User: The target is a DUF6876 domain-containing protein from Flavobacteriaceae.

Target sequence: MNTERIRHELAGFQATGQLYRYPYFNFIYTDGIKLMAELCKADWLVTDSAIQAMDLMKQSAFVTIDLFKEGDTAKIDYSDGNGNILHRQGYSFTDFPLETFRMYFVNNTLLLPSEY

Starting nanobody, numbered sequentially: QVQLQESGGGLVQAGGSLRLSCAASGTTVGRHNMGWYRQAPGKEREFVAAILRGGITNYADSVKGRFTISRDNAKNTVYLQMNSLKPEDTAVYYCAVDVFDESSGIFEIYWGQGTQVTVSS

Computed backbone of the complex, before any changes:
């Protein structure tokens, strides 16, 4: 599946109401996040981002998670949704298929913007 | 079948150090999120440390700066270096691995049998 198709499916995804518990750290993820992990082969992004965002809940009840890819490298910006960056994580290598990608973390739940 | 075997526990005086090992079989440690939990008598199992597939490490607040998680892919083993041990670190320590099924999008957790750490004052 190419990048354009993946982006389209994720941007328009509507949740069925099913939620999934990640038992190791007890965060919740949605149908849309499950779909992203399947399409992008990115279980690492689910766990890395949710676990980091759980720590950041001490500072903000709402965390925006923005991935930016530059070639084979990536960074993730965690913000409070008000323009304040809470944390930045760099990756020296990634095979993530999308150039940019956004998620939200709120109420101990990782979700797509289309599911908010 | 995924199997995890902890070792390295024992009795140690406060301020001392221990290194726990978790040898894995039926899976490759470098391809999964792995970590350590602990359970003291009469308490629920609590998170200690994790090393994620993406290379990020995470620690419970109570152990930050004292404990270090690492892995050795050649030995298929995860370690927990425990320094400046306190009596409140006394617990059974469990190694854990999550296995993501890409076709279902579901994480499953496998646990080791545990190794006892006892810190005396």
């Amino acid at each position: 599946m190419n990048t354009e198709r993946i982006r389209h499916e994720l941007a328009g995804f509507q949740a069925t109401g099913q939620l999934y518990r990640y038992p190791y750290f007890n965060f919740i993820y949605t149908d849309g996040i499950k779909l992203m992990a399947e399409l992008c082969k990115a279980d690492w992004l689910v766990t890395d981002s949710a676990i980091q965002a759980m720590d950041l809940m001490k500072q903000s009840a709402f965390v925006t998670i923005d991935l930016f890819k530059e070639g084979d490298t990536a960074k993730i910006d965690y913000s409070d949704g008000n323009g304040n960056i809470l944390h930045r994580q760099g990756y020296s290598f990634t095979d993530f298929p999308l150039e940019t990608f956004r998620m939200y973390f709120v109420n101990n739940t990782l979700l797509l913007p289309s599911e908010y | 079948q995924v199997q995890l075997q902890e070792s390295g526990g024992g009795l140690v005086q406060a301020g001392g150090s221990l290194r726990l090992s978790c040898a894995a079989s039926g899976t490759t440690v470098g391809r999964h999120n792995m970590g350590w939990y602990r359970q003291a008598p009469g308490k629920e199992r609590e998170f200690v440390a994790a090393i994620l597939r993406g290379g990020i490490t995470n620690y419970a607040d109570s152990v930050k700066g004292r404990f270090t998680i690492s892995r050795d892919n050649a030995k298929n083993t995860v370690y927990l270096q425990m320094n400046s041990l306190k009596p409140e670190d006394t617990a059974v320590y469990y190694c854990a691995v999550d296995v993501f099924d890409e076709s279902s999008g579901i994480f499953e957790i496998y646990w080791g049998q545990g190794t006892q750490v006892t810190v005396s004052s």

All structures and binding effects here are computed rather than measured.

What does I106S do in the nanobody's CDR3?

Reply: The mutant is a poorer predicted binder. Ile106 rests against Tyr20 on a target strand, and with serine the complex cannot be modelled reliably. Serine is probably too small and polar to cover that ring.

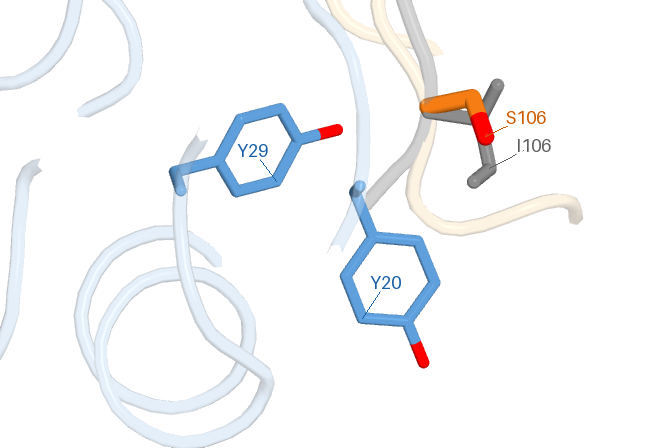
I106S near target Tyr20 and Tyr29, with the old side chain gray, the new one orange and target residues blue. The close-ups each come from a single predicted structure, whose polar contacts are dashed; the text follows the consensus of the predictions, so the two can differ.

User: And F100L, in the same loop?

Reply: It is a poorer predicted binder than the parent. Phe100 lies against the target's helical residues Ala37 and Asp43, whereas the mutant's placement is uncertain. Leucine stays hydrophobic but may not replace the broad, flat ring.

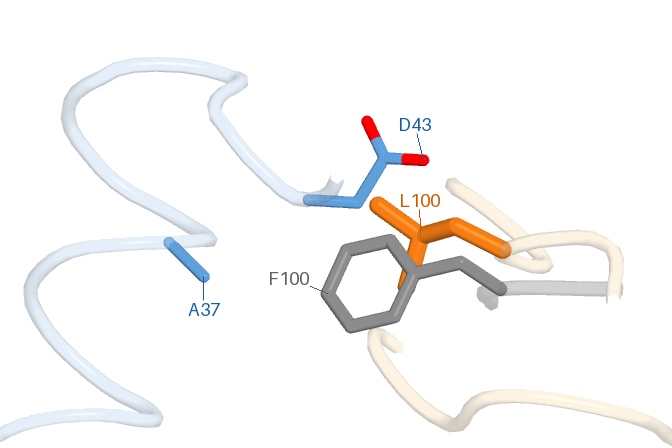
F100L with target Ala37 and Asp43.

User: What about I106V?

Reply: This is an equally good predicted binder, more or less, and the parent stays. Valine meets target Tyr20 as isoleucine does, suggesting that a branched hydrophobic side chain one carbon shorter suffices.

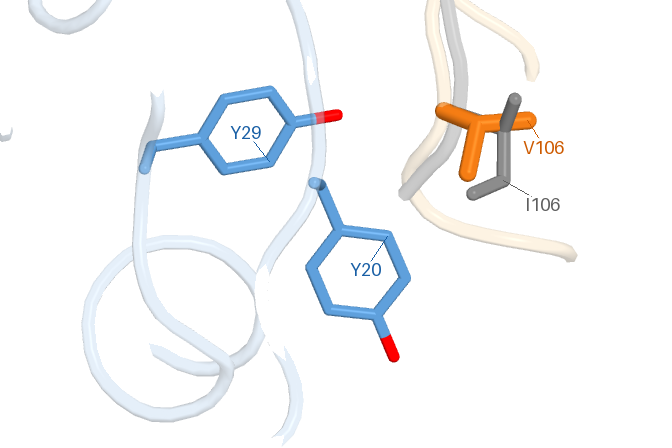
I106V beside target Tyr20 and Tyr29.

User: How does G105K fare?

Reply: Lysine makes it a poorer predicted binder. The backbone of CDR3's Gly105 hydrogen-bonds to target Tyr29, and the mutant has no dependable binding geometry. The loop may need glycine's flexibility or lack of bulk to make that bond.

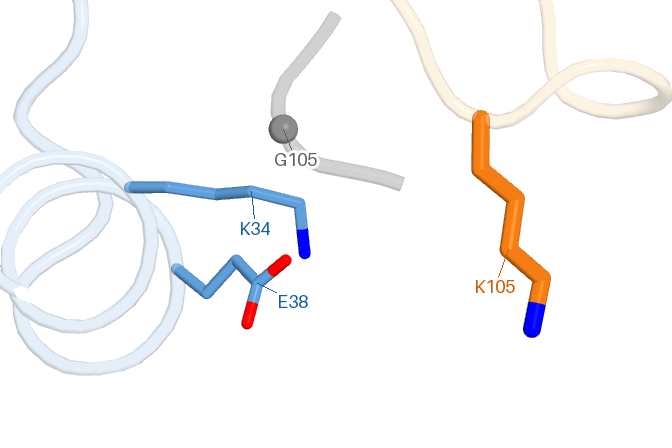
G105K laid onto the parent's pose, with target Lys34 and Glu38.

User: What happens with I106F?

Reply: The result is a poorer predicted binder. Isoleucine's contact with target Tyr20 gives way to an uncertain arrangement. Taken with serine and valine, this suggests that the site suits a compact aliphatic group better than a polar or aromatic one.

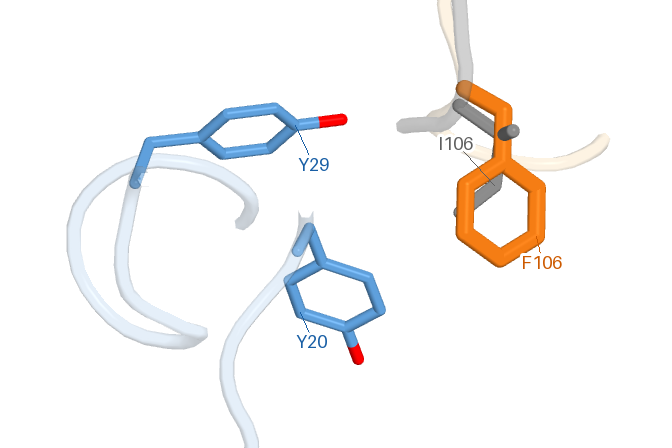
I106F near target Tyr20 and Tyr29.

User: And S103H, also in CDR3?

Reply: It is neither a better nor a poorer predicted binder, so the parent is kept. Neither serine nor histidine touches the target consistently, which probably explains the tolerance.

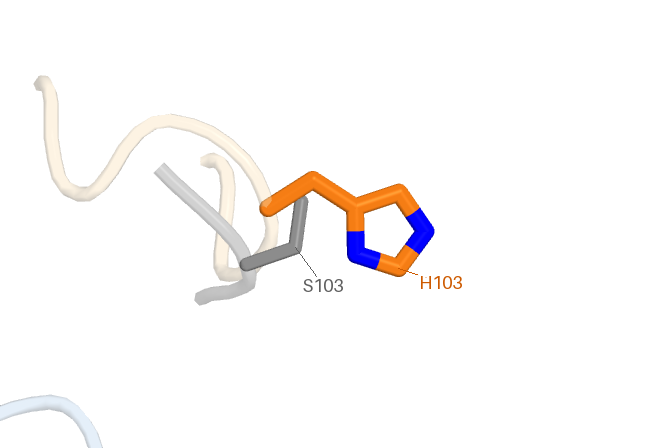
S103H, with no target residue close enough to draw.

User: What does F107V do?

Reply: It gives a poorer predicted binder. CDR3's Phe107 nestles among the target's strand residues Tyr22 and Tyr29 and helix residues Asp43, Val46 and Thr47. The valine mutant cannot be placed with certainty, plausibly because its short side chain leaves that space unfilled.

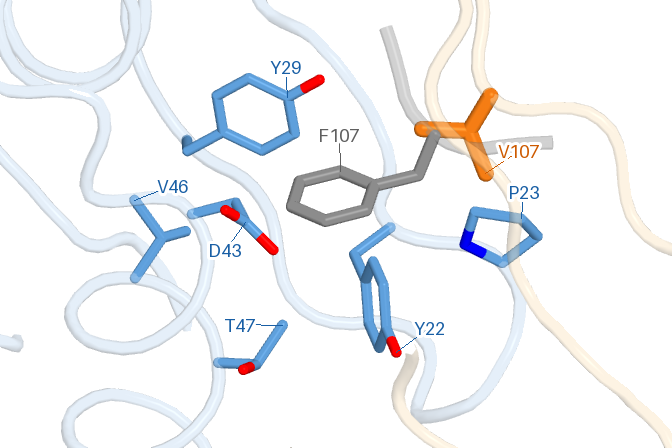
F107V laid onto the parent's pose, among target Tyr22, Pro23, Tyr29, Asp43, Val46 and Thr47.

User: What about A50G, in CDR2?

Reply: This mutant is a poorer predicted binder. Ala50 touches Phe25 in a target loop, and with glycine no reliable complex emerges. Losing the methyl group may both remove a hydrophobic contact and loosen the nanobody's backbone.

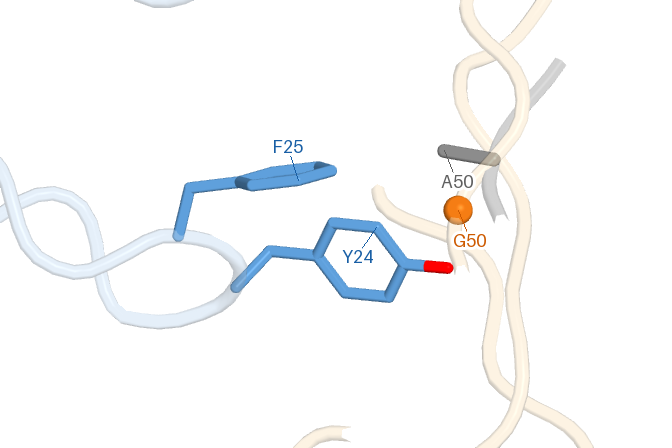
A50G with target Tyr24 and Phe25.

User: And V97F, at the base of CDR3?

Reply: It is a better predicted binder and becomes the parent. Neither residue makes a lasting target contact in this comparison, so contacts do not explain the gain. The larger side chain might help support the loop.

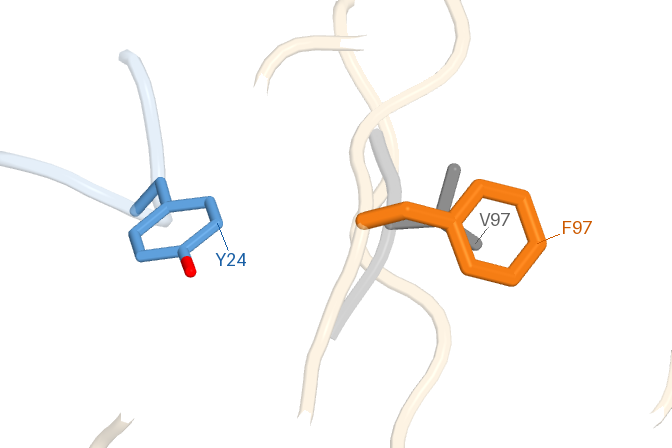
V97F near target Tyr24.

User: How does S104T do on that parent?

Reply: It is a comparable predicted binder, and the change is not kept. CDR3's Ser104 only grazes target Lys34, while threonine brushes both Lys34 and Glu38. A similar small, polar side chain seems to make little difference at this helix.

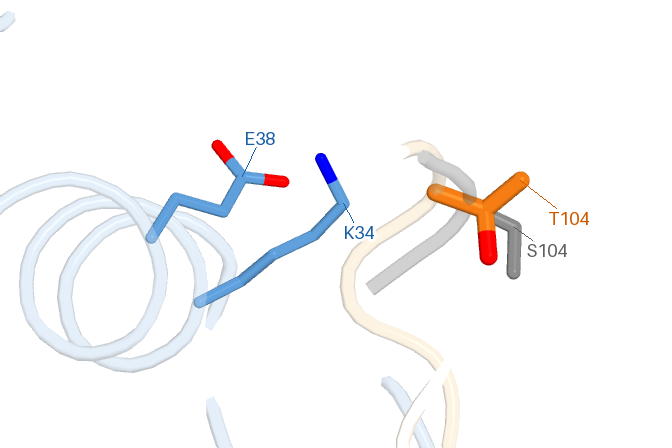
S104T beside target Lys34 and Glu38.

User: What about I109R?

Reply: The mutant is a much poorer predicted binder. Late in CDR3, Ile109 sits against the target loop's Pro23 and Tyr24, and arginine leaves the docking unresolved. A long, charged side chain probably fits badly against these rings.

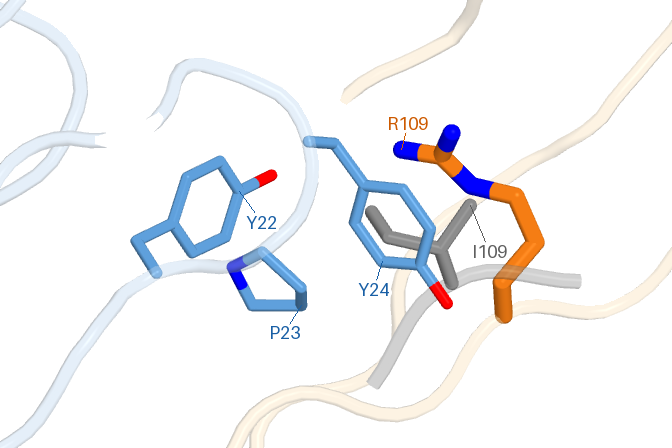
I109R with target Tyr22, Pro23 and Tyr24.

User: And G105P?

Reply: Proline yields a far poorer predicted binder. Glycine's backbone bond to target Tyr29 is replaced by no well-defined interface. Proline restricts the backbone and lacks an amide hydrogen, and the lysine result also suggests that this spot depends on glycine.

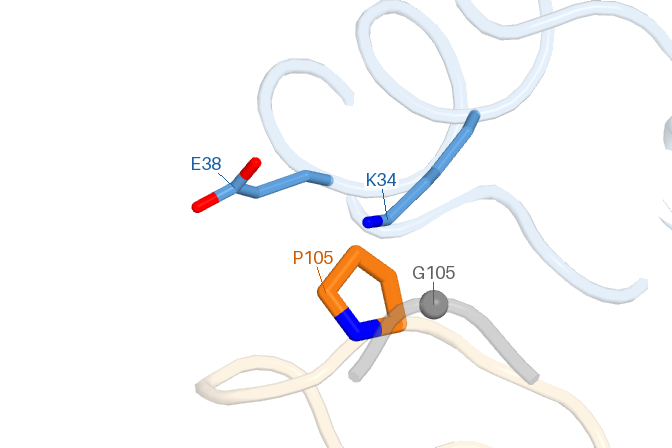
G105P near target Lys34 and Glu38.

User: What does I109P do?

Reply: It too is a much poorer predicted binder. Isoleucine's contacts with target Pro23 and Tyr24 have no trustworthy counterpart in the mutant. Proline may distort the backbone, and like arginine it probably cannot reproduce isoleucine's hydrophobic fit.

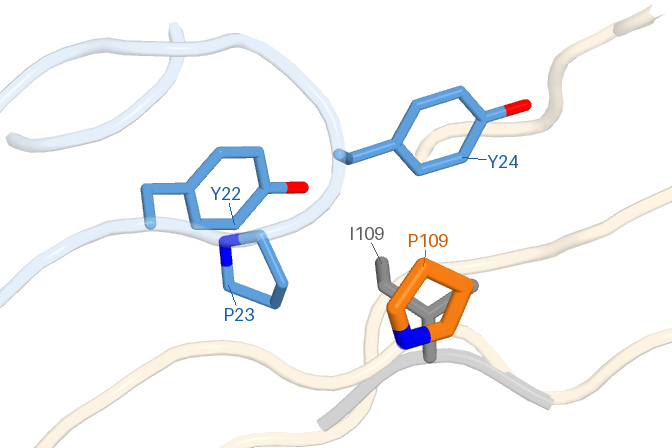
I109P laid onto the parent's pose, with target Tyr22, Pro23 and Tyr24.

User: How about N33Q, in CDR1?

Reply: That makes a poorer predicted binder. Asn33 hydrogen-bonds to Thr47 on a target helix, while the glutamine mutant's orientation is unclear. The amide remains, but an extra methylene may push it out of position.

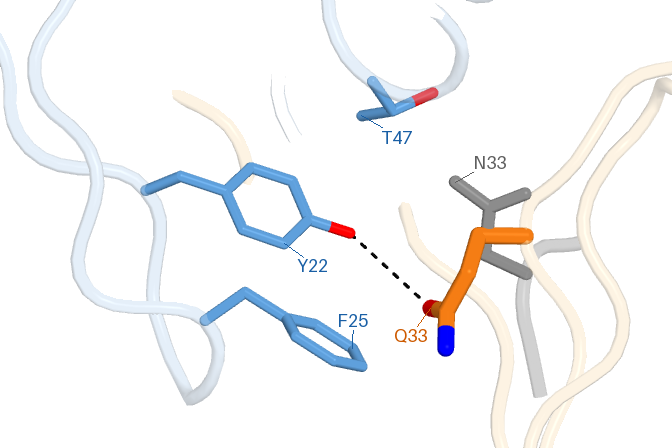
N33Q among target Tyr22, Phe25 and Thr47.

User: And S104Y?

Reply: This is a far poorer predicted binder. Serine's light touch on target Lys34 gives way to a complex with no settled geometry. Since threonine is tolerated, tyrosine's bulk is the likely difficulty.

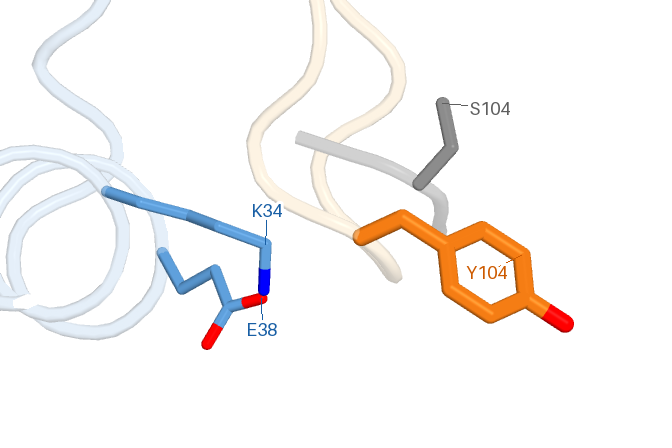
S104Y near target Lys34 and Glu38.

User: What happens with L52N, in CDR2?

Reply: It is a better predicted binder and takes over as the parent, retaining V97F. Leu52 contacts target Asp48 and Ile51, whereas asparagine contacts Phe25 and Ile51.

Other contacts shift too. The nanobody's Arg53 gains a salt bridge to target Asp48, its Asn33 a hydrogen bond to Tyr22, and its Ala50 a contact with Tyr24. Meanwhile, its Phe47, Arg53 and Ile56 lose touch with target Phe25, Trp44 and Gln89, respectively. Removing leucine from beside Asp48 may free that carboxylate to pair with the arginine.

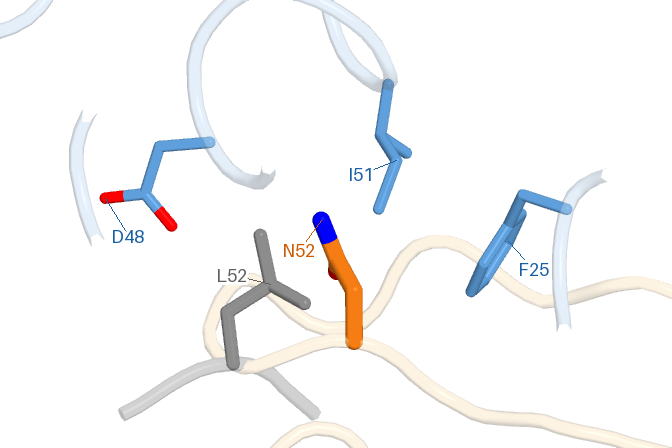
L52N with target Phe25, Asp48 and Ile51.

User: And E102Y, in CDR3?

Reply: The mutant is a better predicted binder, so this change is kept as well. In the parent, Glu102 only skims target Glu38 and Lys41. Tyrosine lies against both and hydrogen-bonds to Asp43. It probably helps by offering a broad ring and a hydroxyl while removing a negative charge near two acidic residues.

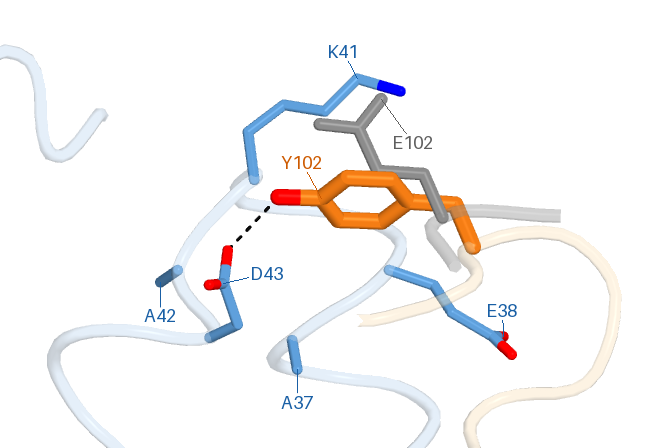
E102Y among target Ala37, Glu38, Lys41, Ala42 and Asp43.

User: Which design is best overall?

Reply: L52N/V97F/E102Y is a far better predicted binder than the start, with a confidently modelled interface.

Final sequence: QVQLQESGGGLVQAGGSLRLSCAASGTTVGRHNMGWYRQAPGKEREFVAAINRGGITNYADSVKGRFTISRDNAKNTVYLQMNSLKPEDTAVYYCAFDVFDYSSGIFEIYWGQGTQVTVSS

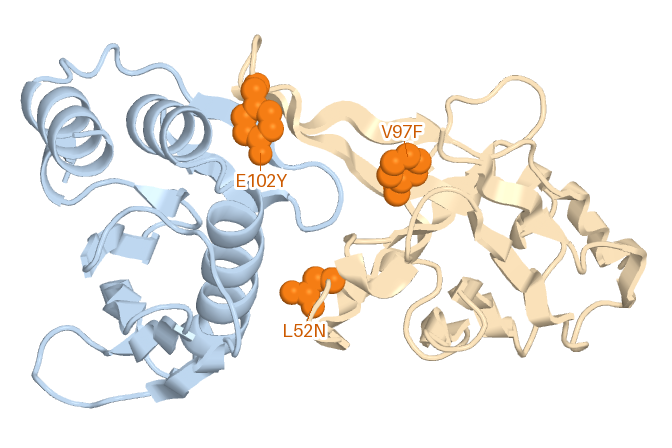
The final complex, with the target pale blue, the nanobody pale orange and the changed side chains as orange spheres.

User: What does this target want from a binder?

Reply: The predictions favor hydrophobic cover for its aromatic strands and the loop from Pro23 to Phe25. On the nanobody, that means Phe107 reaching between target Tyr22, Tyr29 and the adjacent helix, isoleucine or valine at 106 against Tyr20, Ile109 against Pro23, and Ala50 against Tyr24 and Phe25. The nanobody's Phe97 is also favored, though its only contact in the final model is a backbone hydrogen bond to target Tyr24.

Along the target's helices, they favor aromatic rings and well-placed polar groups. The nanobody's Phe100 covers Ala37, Glu38 and Asp43, and its Tyr102 adds a hydrogen bond to Asp43. Its Asn33 bonds to target Thr47 and Tyr22, and its Asn52 accompanies a salt bridge from Arg53 to target Asp48.

They also favor keeping the nanobody's Gly105 for its backbone bond to target Tyr29, with a small residue at 104, while 103 tolerates histidine. They disfavor shrinking the side chains at 50, 100 or 107, lengthening Asn33, and placing tyrosine at 104, lysine or proline at 105, serine or phenylalanine at 106, or arginine or proline at 109.